# Antibody Fv substitutions against a transcriptional regulator from Pseudoalteromonadaceae

Target sequence, possibly one domain of a larger protein: MKNNALKKAINIFGDQTSLSKAIGCSQQNISYWLKTGKVAADKVIPLERATGIPRYEFRPDIFPDDNDNNKRAA

Starting antibody Fv, heavy then light variable domain: VH: QVQLVESGGGLVQPGGSLRLSCAASGFTFRYGQMSWVRQAPGKGLEWVSAILITDGETYYADSVKGRFTISRDNSKNTLYLQMNSLRAEDTAVYYCARRVYDRYADSLEVVWGQGTLVTVSS VL: QSALTQPASVSGSPGQSITISCTGTSSDVEGYSVGSWYQQHPGKAPKLMIYGVSTRPSGVSNRFSGSKSGNTASLTISGLQAGDEADYYCSSYAASTILYVFGTGTKVEIK

A model of the two together, with the target as the first chain:
Amino acid sequence: MKNNALKKAINIFGDQTSLSKAIGCSQQNISYWLKTGKVAADKVIPLERATGIPRYEFRPDIFPDDNDNNKRAA
Amino acid sequence: QVQLVESGGGLVQPGGSLRLSCAASGFTFRYGQMSWVRQAPGKGLEWVSAILITDGETYYADSVKGRFTISRDNSKNTLYLQMNSLRAEDTAVYYCARRVYDRYADSLEVVWGQGTLVTVSS
Amino acid sequence: QSALTQPASVSGSPGQSITISCTGTSSDVEGYSVGSWYQQHPGKAPKLMIYGVSTRPSGVSNRFSGSKSGNTASLTISGLQAGDEADYYCSSYAASTILYVFGTGTKVEIK
Repeated sequence: MKNNALKKAINIFGDQTSLSKAIGCSQQNISYWLKTGKVAADKVIPLERATGIPRYEFRPDIFPDDNDNNKRAA
Repeated sequence: QVQLVESGGGLVQPGGSLRLSCAASGFTFRYGQMSWVRQAPGKGLEWVSAILITDGETYYADSVKGRFTISRDNSKNTLYLQMNSLRAEDTAVYYCARRVYDRYADSLEVVWGQGTLVTVSS
Repeated sequence: QSALTQPASVSGSPGQSITISCTGTSSDVEGYSVGSWYQQHPGKAPKLMIYGVSTRPSGVSNRFSGSKSGNTASLTISGLQAGDEADYYCSSYAASTILYVFGTGTKVEIK
């Protein structure tokens, strides 16, 4: 649960239906993404806006979090 | 721990301008959302503006669009609210706020500053 | 103007329970969902008491509980204490404006 950004997003809004309204999708979409482990690419930024959870926690394959880490490692 | 400290409030005449600052400590600006929330004397809370730190997207309540500009300076860990064309109805205490998901507590927190008073009066 | 309506005040006696309602009327396609409650003492910044309808943040007393039915959210305060005298605001994410909105506010008074 701690390491699944979509589960955190659901918890912030209370249930899947409430989250779906916040990002403009269906509750069935959210249930499907929980099963596959992969939110739709076009909903990642809406999720970040609504929840404050960084986009790289939802889809690191599209939005990697390597810019600040690389600079800090120097 | 995260702390937010607002400054820049004061007395200003209608049509004037003022810039509020919100100095943040205890985190670096990387991601998430920060907001300005105001409260007119004796009135309720109003969410005024927000910025998505990750890419700098900004959002405004209709009551302030075109007059207020939210911005940030990541090197100073500071959020700003530039307020132009001020009106009497903009008189309020202005708070900055940040939603933070604490993964160790597995809990959402909202951190607020102490507020800074803006008075718009002749 | 707020789309979230709360009673202006609610009062109760020490040790009793009170409930504050927050009713949204939504014009958006999927309706409107109230998820958060804030407490504000005079002269102080608000404090988050409930999110996700019924979840308490770390450090919030279990005397505070939240629930929802339809477009109405409720905050219940049990075992009322003098320190509970404050203003309470519900809040929701407004997807149409990409901002959060606050309810009209409720003053809780202890007799």

Residues were numbered sequentially along each chain, not by an antibody scheme. H: and L: mark the binder's heavy and light chains; residues without a prefix belong to the target. Every complex here was modeled, and every binding outcome was a prediction computed from those models, not a measurement.

## The site

The target surface was mixed. Ile12, Phe13, Ala22 and Ala50 offered an apolar patch, with Lys8 and Ser18 nearby. Glu48, Arg49 and Arg55 formed a charged region, and Pro54, Tyr56 and the acidic pair Asp65 and Asp66 lay toward another edge.

In the starting model the light chain covered much of the apolar patch. L:Tyr93 packed against Phe13, Ala22 and Ala50, while L:Tyr51 lay on Ile12. The heavy chain reached the charged region: H:Asp55 paired with Arg55, H:Thr54 hydrogen-bonded to Glu48, and H:Arg30 paired with Asp65. H:Tyr101, in CDR-H3, packed on Lys8 and Ile12. This design was the parent sequence at the outset.

## H:T54V/H:Y101F/L:Y93D

In the event of H:T54V/H:Y101F/L:Y93D, affinity for the target would probably decrease, and by a large margin. The parent sequence stayed in place. H:Thr54 had bonded to Glu48 and packed on Arg55, H:Tyr101 had covered Lys8 and Ile12, and L:Tyr93 had filled the patch around Phe13. The mutant yielded no reliable pose, so its new contacts could not be read. One likely contributor was the negative charge of L:Asp93 beside apolar residues, but the three substitutions were not separated.

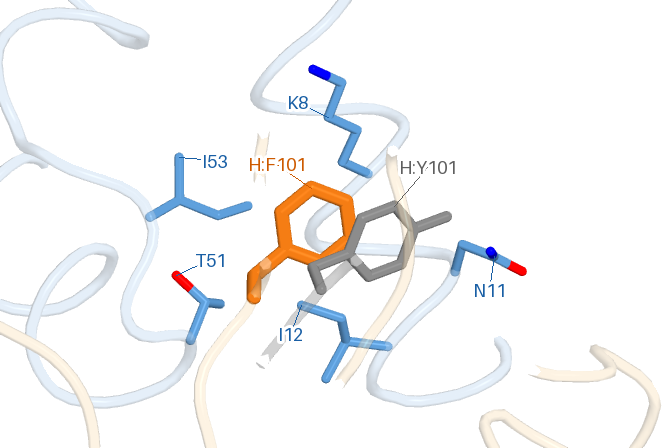
Close-up of H:Y101F, with the old side chain in gray, the new one in orange and target residues Lys8, Asn11, Ile12, Thr51 and Ile53 in blue. Here and below, any dashes link polar atoms that lie close in one sampled model; the description keeps to bonds found in a majority of the models.

## H:Q33V/H:T54S

In the presence of H:Q33V/H:T54S, binding to the target appeared enhanced in the prediction, and this mutant became the parent sequence. H:Gln33, in CDR-H1, had made only marginal contact with Arg49; H:Val33 packed against it. In CDR-H2, H:Thr54 had bonded to Glu48 and packed on Arg55, whereas H:Ser54 hydrogen-bonded to both. A hydrogen bond from L:Lys68 to Ser18 disappeared. The smaller hydroxyl side chain probably suited this charged pair, though the gain belonged to two substitutions together.

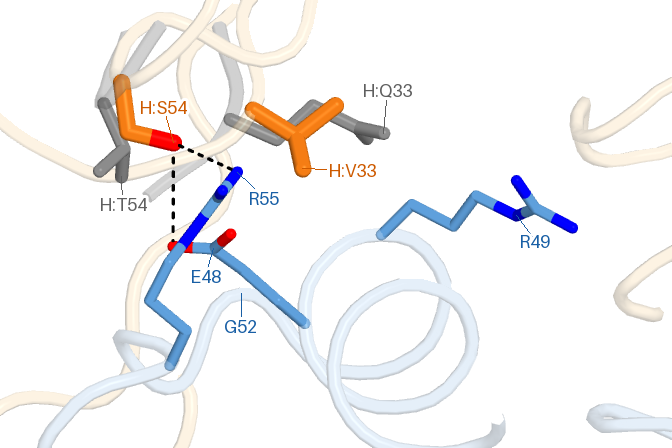
Close-up of H:T54S and H:Q33V, with target residues Glu48, Arg49, Gly52 and Arg55.

## H:Y101R/L:Y93E

Mutation: H:Y101R/L:Y93E. Predicted binding call: greatly weakened relative to the running best, so the parent sequence was kept. H:Tyr101 had packed on Lys8, Ile12 and Ile53, and L:Tyr93 on Phe13, Ala22 and Ala50. No trustworthy placement emerged for either replacement. Both exchanged an aromatic ring for a charged chain, and H:Arg101 would also have brought positive charge toward Lys8. That was a plausible reason for the loss, but the pair left each share unknown.

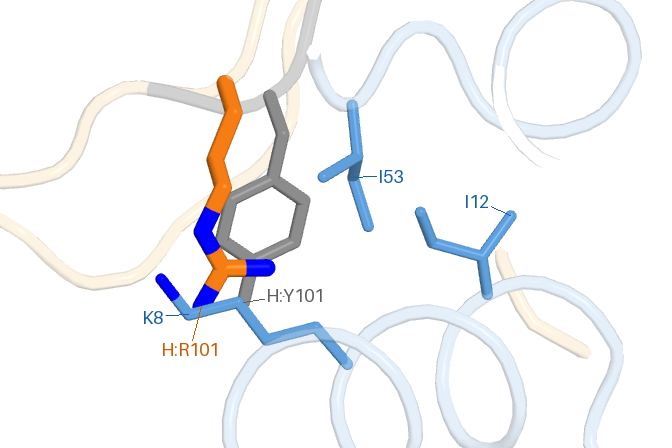
Close-up of H:Y101R, the mutant laid onto the earlier design's pose, with target residues Lys8, Ile12 and Ile53.

## L:Y93H

The binder was altered by L:Y93H, a single substitution in CDR-L3. Its grip on the target was thereby much loosened, according to the prediction, and the parent sequence stood. L:His93 still packed on Phe13 but no longer on Ala22 or Ala50, and L:Ala95 also lost its packing on Ala22. Two polar contacts appeared, a salt bridge from H:Glu57 to Arg49 and a hydrogen bond from H:Arg99 to the backbone of Ala50. They evidently did not compensate. Histidine's smaller, more polar ring probably covered the apolar patch less well.

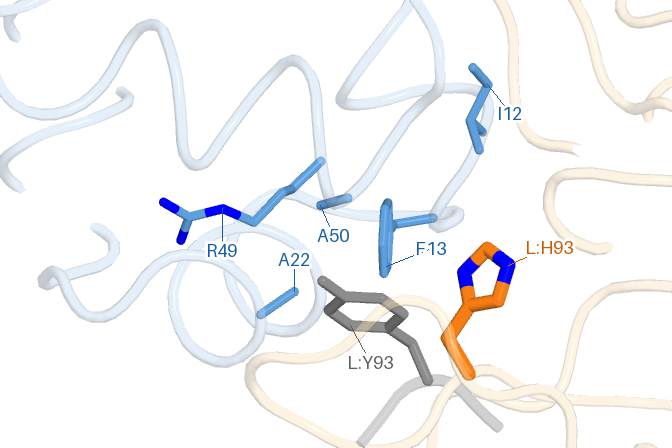
Close-up of L:Y93H, with target residues Ile12, Phe13, Ala22, Arg49 and Ala50.

## H:L52I

With H:L52I, the target was predicted to associate far less readily with the mutant than with the running best. The parent sequence did not change. H:Leu52, in CDR-H2, had packed on Glu48 and Arg49, and H:Ile52 packed on the same two residues. H:Tyr59 even gained a hydrogen bond to Arg49. The listed contacts therefore did not explain the large drop, although the two side chains differ in shape.

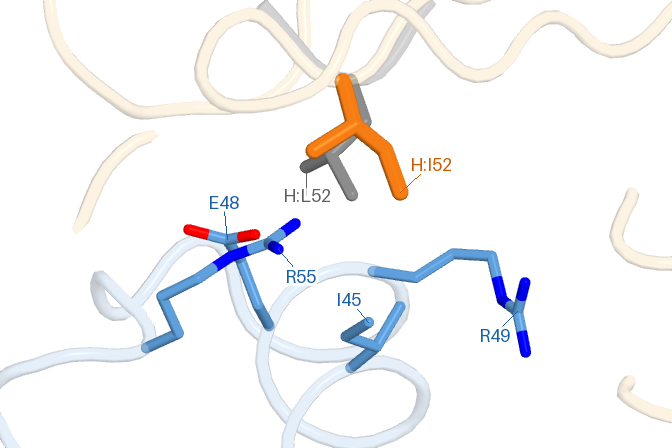
Close-up of H:L52I, with target residues Ile45, Glu48, Arg49 and Arg55.

## H:Y31H/L:Y32R

In the event of H:Y31H/L:Y32R, affinity for the target would probably stay put, and the parent sequence was retained. H:His31, in CDR-H1, packed on Pro54 and Tyr56 just as H:Tyr31 had. In CDR-L1, L:Tyr32 had packed on Lys21, while L:Arg32 made only slight contact there, perhaps because like charges repel. H:Tyr59 gained a hydrogen bond to Arg49. The pair was tolerated as a whole; its separate effects remained unknown.

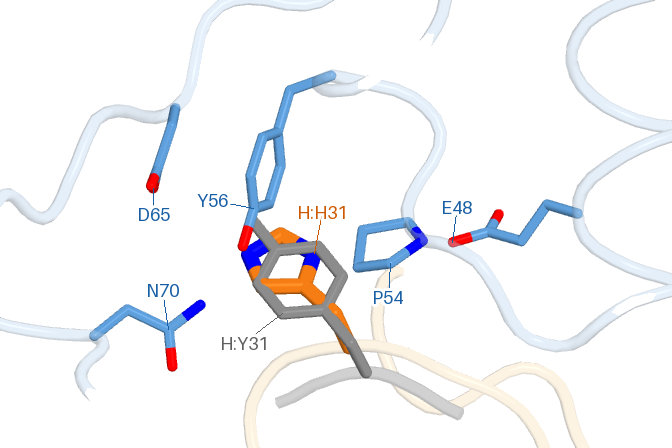
Close-up of H:Y31H, with target residues Glu48, Pro54, Tyr56, Asp65 and Asn70.

## H:Y59D/H:Y104V/L:Y51I

In the presence of H:Y59D/H:Y104V/L:Y51I, binding to the target appeared strongly diminished in the prediction. The parent sequence was left as it was. The modeled pose shifted. H:Asp59 lacked a stable contact where H:Tyr59 had packed on Arg49, and position H:104 had none before or after. L:Ile51 merely grazed Ile12, which L:Tyr51 had covered. The backbone hydrogen bond between L:Gly52 and Ile12 vanished, as did the packing of L:Ala95 on Ala22, while H:Glu57 gained a salt bridge with Arg49. Losing the tyrosine's broad ring over Ile12 may have contributed, but no single substitution could be blamed.

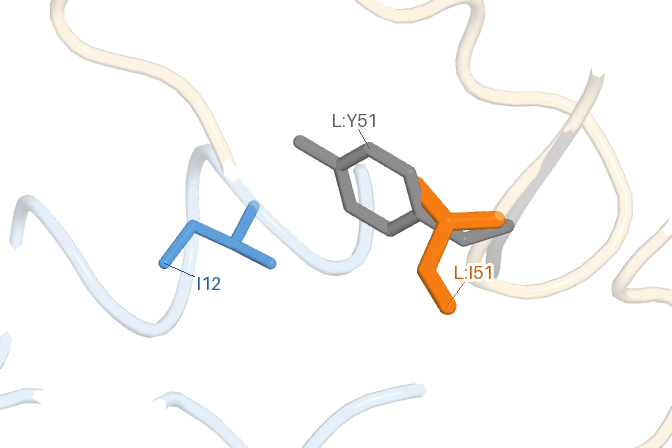
Close-up of L:Y51I, the old binder laid onto the new pose, with target residue Ile12.

## H:S54V

Mutation: H:S54V. Predicted binding call: weakened relative to the running best, with the parent sequence unchanged. H:Ser54 had hydrogen-bonded to Glu48 and Arg55; H:Val54 had only faint contact with either. H:Leu52 also lost its packing on Glu48, while L:Ser33 gained packing on Phe13. Valine's side chain cannot form hydrogen bonds, which probably made it a poor partner for two charged residues.

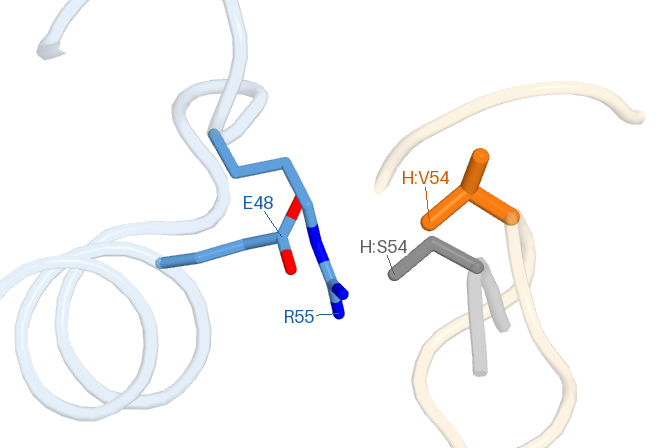
Close-up of H:S54V, with target residues Glu48 and Arg55.

## H:G32N

The binder was altered by H:G32N, in CDR-H1. Its grip on the target was thereby greatly loosened in the prediction, and the parent sequence was kept. H:Gly32 had made only a minor contact with Gly52, and H:Asn32 made no lasting one. The damage appeared in CDR-H2, where H:Leu52 lost its packing on Glu48 and H:Ser54 its hydrogen bond to the same residue. Asparagine's added bulk may have disturbed the neighboring loop.

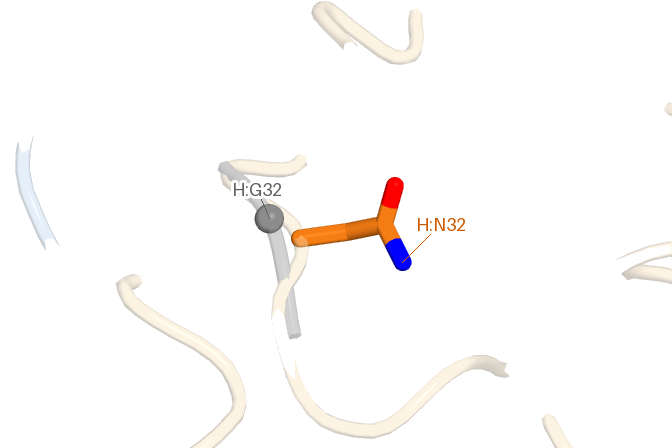
Close-up of H:G32N, the old binder laid onto the new pose, with no target residue close enough to be drawn.

## H:R30M/L:E30D/L:I98V

With H:R30M/L:E30D/L:I98V, the target was expected to associate less readily with the mutant than with the running best. The parent sequence stood. H:Met30 packed on Asn67 as H:Arg30 had, L:Asp30 kept the marginal contact of L:Glu30 with Lys21, and L:Val98 packed on Arg49 as L:Ile98 had. H:Arg99 gained a hydrogen bond to the backbone of Ala50, but H:Ser54 lost its bond to Glu48. Removing the positive charge at H:30, near an acidic stretch, may have hurt; the combination could not confirm it.

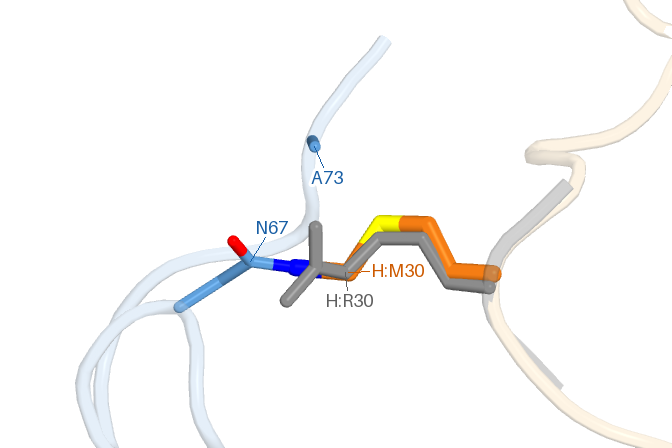
Close-up of H:R30M, with target residues Asn67 and Ala73.

## H:Y31N/L:S33I/L:Y100F

In the event of H:Y31N/L:S33I/L:Y100F, affinity for the target would probably stay put, and the parent sequence remained. H:Asn31 kept packing on Pro54 and exchanged packing on Tyr56 for a hydrogen bond. L:Ile33 gave up the hydrogen bond of L:Ser33 to Ser18 but packed on Phe13, Ser18 and Ala22. L:Tyr100 had lightly touched Phe13 and Ala50, and L:Phe100 touched only Ala50. H:Tyr59 and H:Arg99 gained hydrogen bonds, to Arg49 and to the backbone of Ala50. Gains and losses may have offset one another.

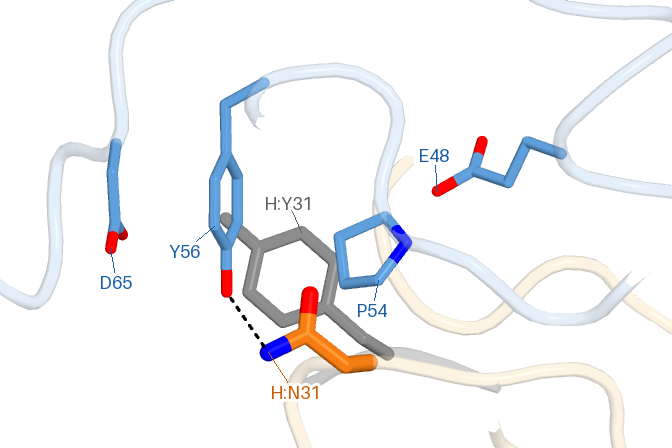
Close-up of H:Y31N, with target residues Glu48, Pro54, Tyr56 and Asp65.

## L:I98A

In the presence of L:I98A, binding to the target appeared enhanced in the prediction, and the mutant became the new parent sequence. This was a lone substitution in CDR-L3. L:Ala98 still packed on Arg49, as L:Ile98 had. H:Tyr59 gained a hydrogen bond to Arg49, while H:Ser54 lost its bond to Glu48. The smaller side chain may have left Arg49 freer to meet polar partners, but the contacts did not settle the point.

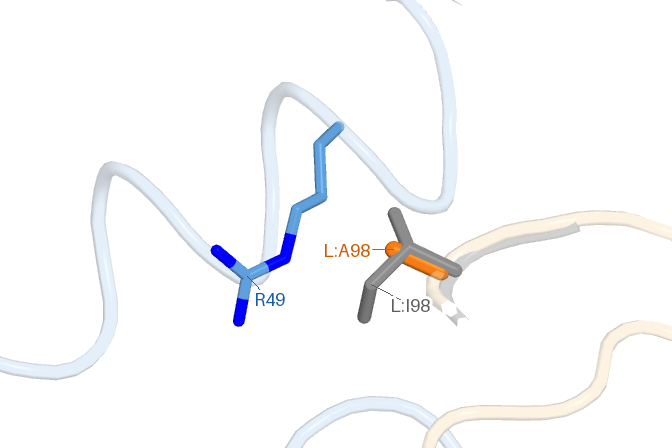
Close-up of L:I98A, with target residue Arg49.

## H:R99G/L:Y100F

Mutation: H:R99G/L:Y100F. Predicted binding call: far weaker relative to the running best, leaving the parent sequence in place. H:Arg99, in CDR-H3, had hydrogen-bonded to the backbone of Arg49, and L:Tyr100 to that of Ala50. Neither replacement could be placed with confidence. Glycine has no side chain with which to make such a bond, which probably mattered. L:Y100F had earlier been part of a neutral set, but the two substitutions were not tested apart here.

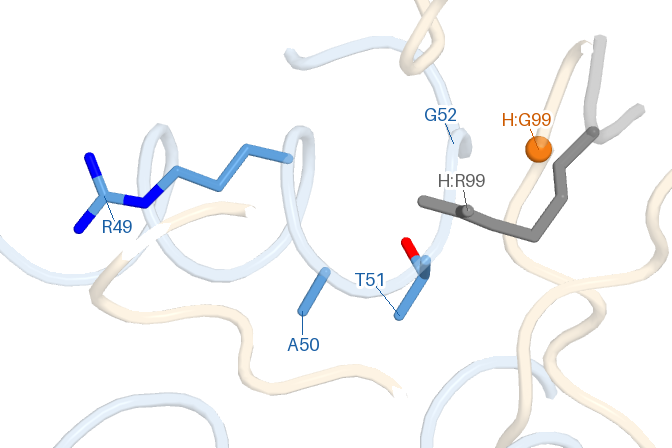
Close-up of H:R99G, the mutant laid onto the earlier design's pose, with target residues Arg49, Ala50, Thr51 and Gly52.

## H:L52M

The binder was altered by H:L52M. Its grip on the target was thereby kept about as it was, by prediction, and the parent sequence was not replaced. H:Met52 packed on Glu48 and Arg49, as H:Leu52 had. Elsewhere L:Lys68 gained a salt bridge with Asp15, and L:Ser33 lost its hydrogen bond to Ser18. Methionine, also apolar and similar in size, probably served as a fair stand-in.

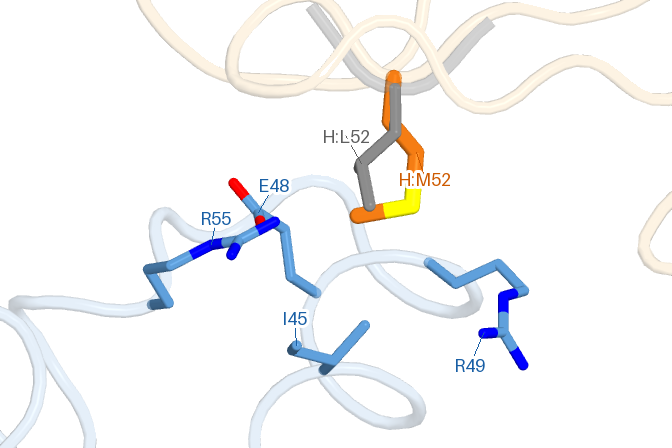
Close-up of H:L52M, with target residues Ile45, Glu48, Arg49 and Arg55.

## H:Y59D/H:R99Q/H:R103S

With H:Y59D/H:R99Q/H:R103S, the target was predicted to associate more readily with the mutant than with the running best, and the mutant became the parent sequence. H:Tyr59 had packed on and hydrogen-bonded to Arg49; H:Asp59 formed a salt bridge with it. H:Gln99 hydrogen-bonded to the backbone of Thr51, where H:Arg99 had used that of Arg49. H:Ser103 hydrogen-bonded to Lys8, which H:Arg103 had scarcely met. Better charge matching near Arg49 and Lys8 was a likely reason, though the three substitutions shared the gain.

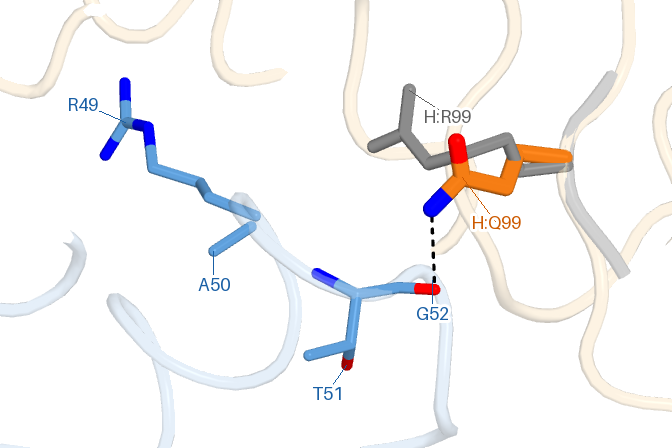
Close-up of H:R99Q, with target residues Arg49, Ala50, Thr51 and Gly52.

## H:L108D/L:Y32D

In the event of H:L108D/L:Y32D, affinity for the target would probably decrease sharply, and the parent sequence stayed. H:Leu108, in CDR-H3, had packed on Ile12, whereas H:Asp108 only brushed Lys8. L:Tyr32 had slight contact with Ser18 and Lys21, and L:Asp32 kept no stable contact. A charged side chain was probably a poor substitute for leucine beside Ile12, but the pair did not isolate that effect.

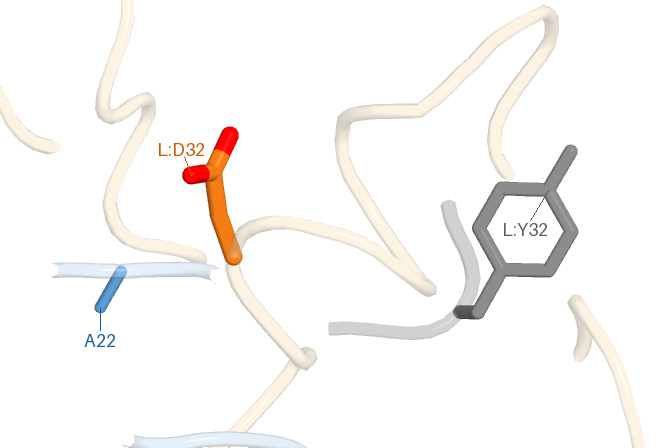
Close-up of L:Y32D, the old binder laid onto the new pose, with target residue Ala22.

## H:A105G

In the presence of H:A105G, binding to the target appeared essentially unaffected in the prediction, and the parent sequence was kept. Neither H:Ala105 nor H:Gly105, in CDR-H3, held a stable contact with the target. That agreed with the small effect.

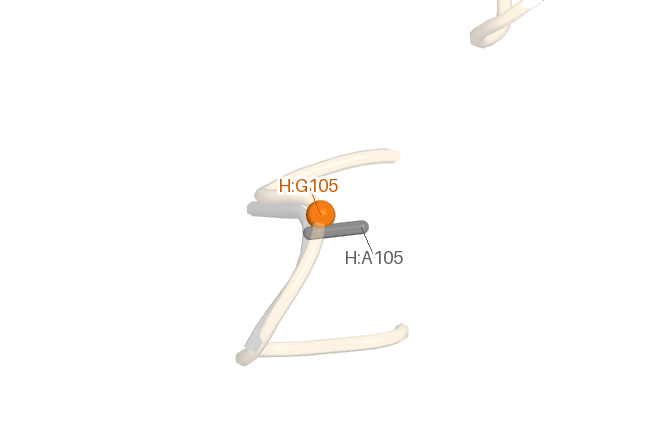
Close-up of H:A105G, with no target residue close enough to be drawn.

## The best design

The best design was the H:Y59D/H:R99Q/H:R103S mutant, which also carried H:Q33V, H:T54S and L:I98A. It was predicted to bind far better than the starting antibody, with a confidently modeled interface.

Best sequence, heavy then light variable domain: VH: QVQLVESGGGLVQPGGSLRLSCAASGFTFRYGVMSWVRQAPGKGLEWVSAILISDGETDYADSVKGRFTISRDNSKNTLYLQMNSLRAEDTAVYYCARQVYDSYADSLEVVWGQGTLVTVSS VL: QSALTQPASVSGSPGQSITISCTGTSSDVEGYSVGSWYQQHPGKAPKLMIYGVSTRPSGVSNRFSGSKSGNTASLTISGLQAGDEADYYCSSYAASTALYVFGTGTKVEIK

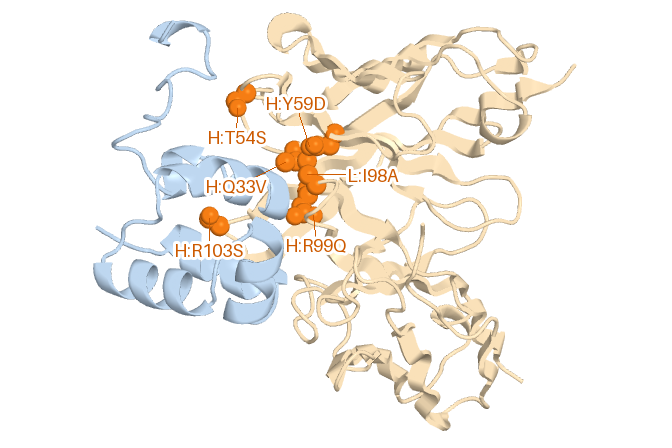
The whole final complex, with the target in pale blue, the binder in pale orange and the side chains that differ from the start as orange spheres.

## What this target wanted from a binder

The predictions favored an aromatic, apolar surface over the Ile12, Phe13, Ala22 and Ala50 patch. L:Tyr93 was the clearest case: histidine alone was costly, and both acidic replacements appeared in strongly losing sets. H:Tyr101, L:Tyr51 and H:Leu108 also covered Ile12 in the best model. Keeping them was prudent, although their replacements were never tested alone.

Around Glu48, Arg49 and Arg55, the predictions favored polar or acidic partners with some apolar support. At H:54, serine outperformed valine in a direct test. H:Asp55, H:Glu57 and H:Asp59 all paired with arginines in the best model, but H:Y59D had appeared in both a losing and a winning set, so its value seemed to depend on its surroundings. H:Leu52 could become methionine at little predicted cost, but not isoleucine. At L:98, alanine was preferred to isoleucine. H:Val33 packed on Arg49, with its separate benefit unproven.

Glycine at H:32 was best left alone in place of asparagine. A side chain able to hydrogen-bond to the target's backbone looked useful at H:99, as did H:Arg30 opposite Asp65, both with the doubt that comes from combined substitutions. H:31 accepted histidine or asparagine within neutral sets, and H:105 accepted glycine. The main things to avoid, by these predictions, were charge against the apolar patch, valine at H:54 and asparagine at H:32.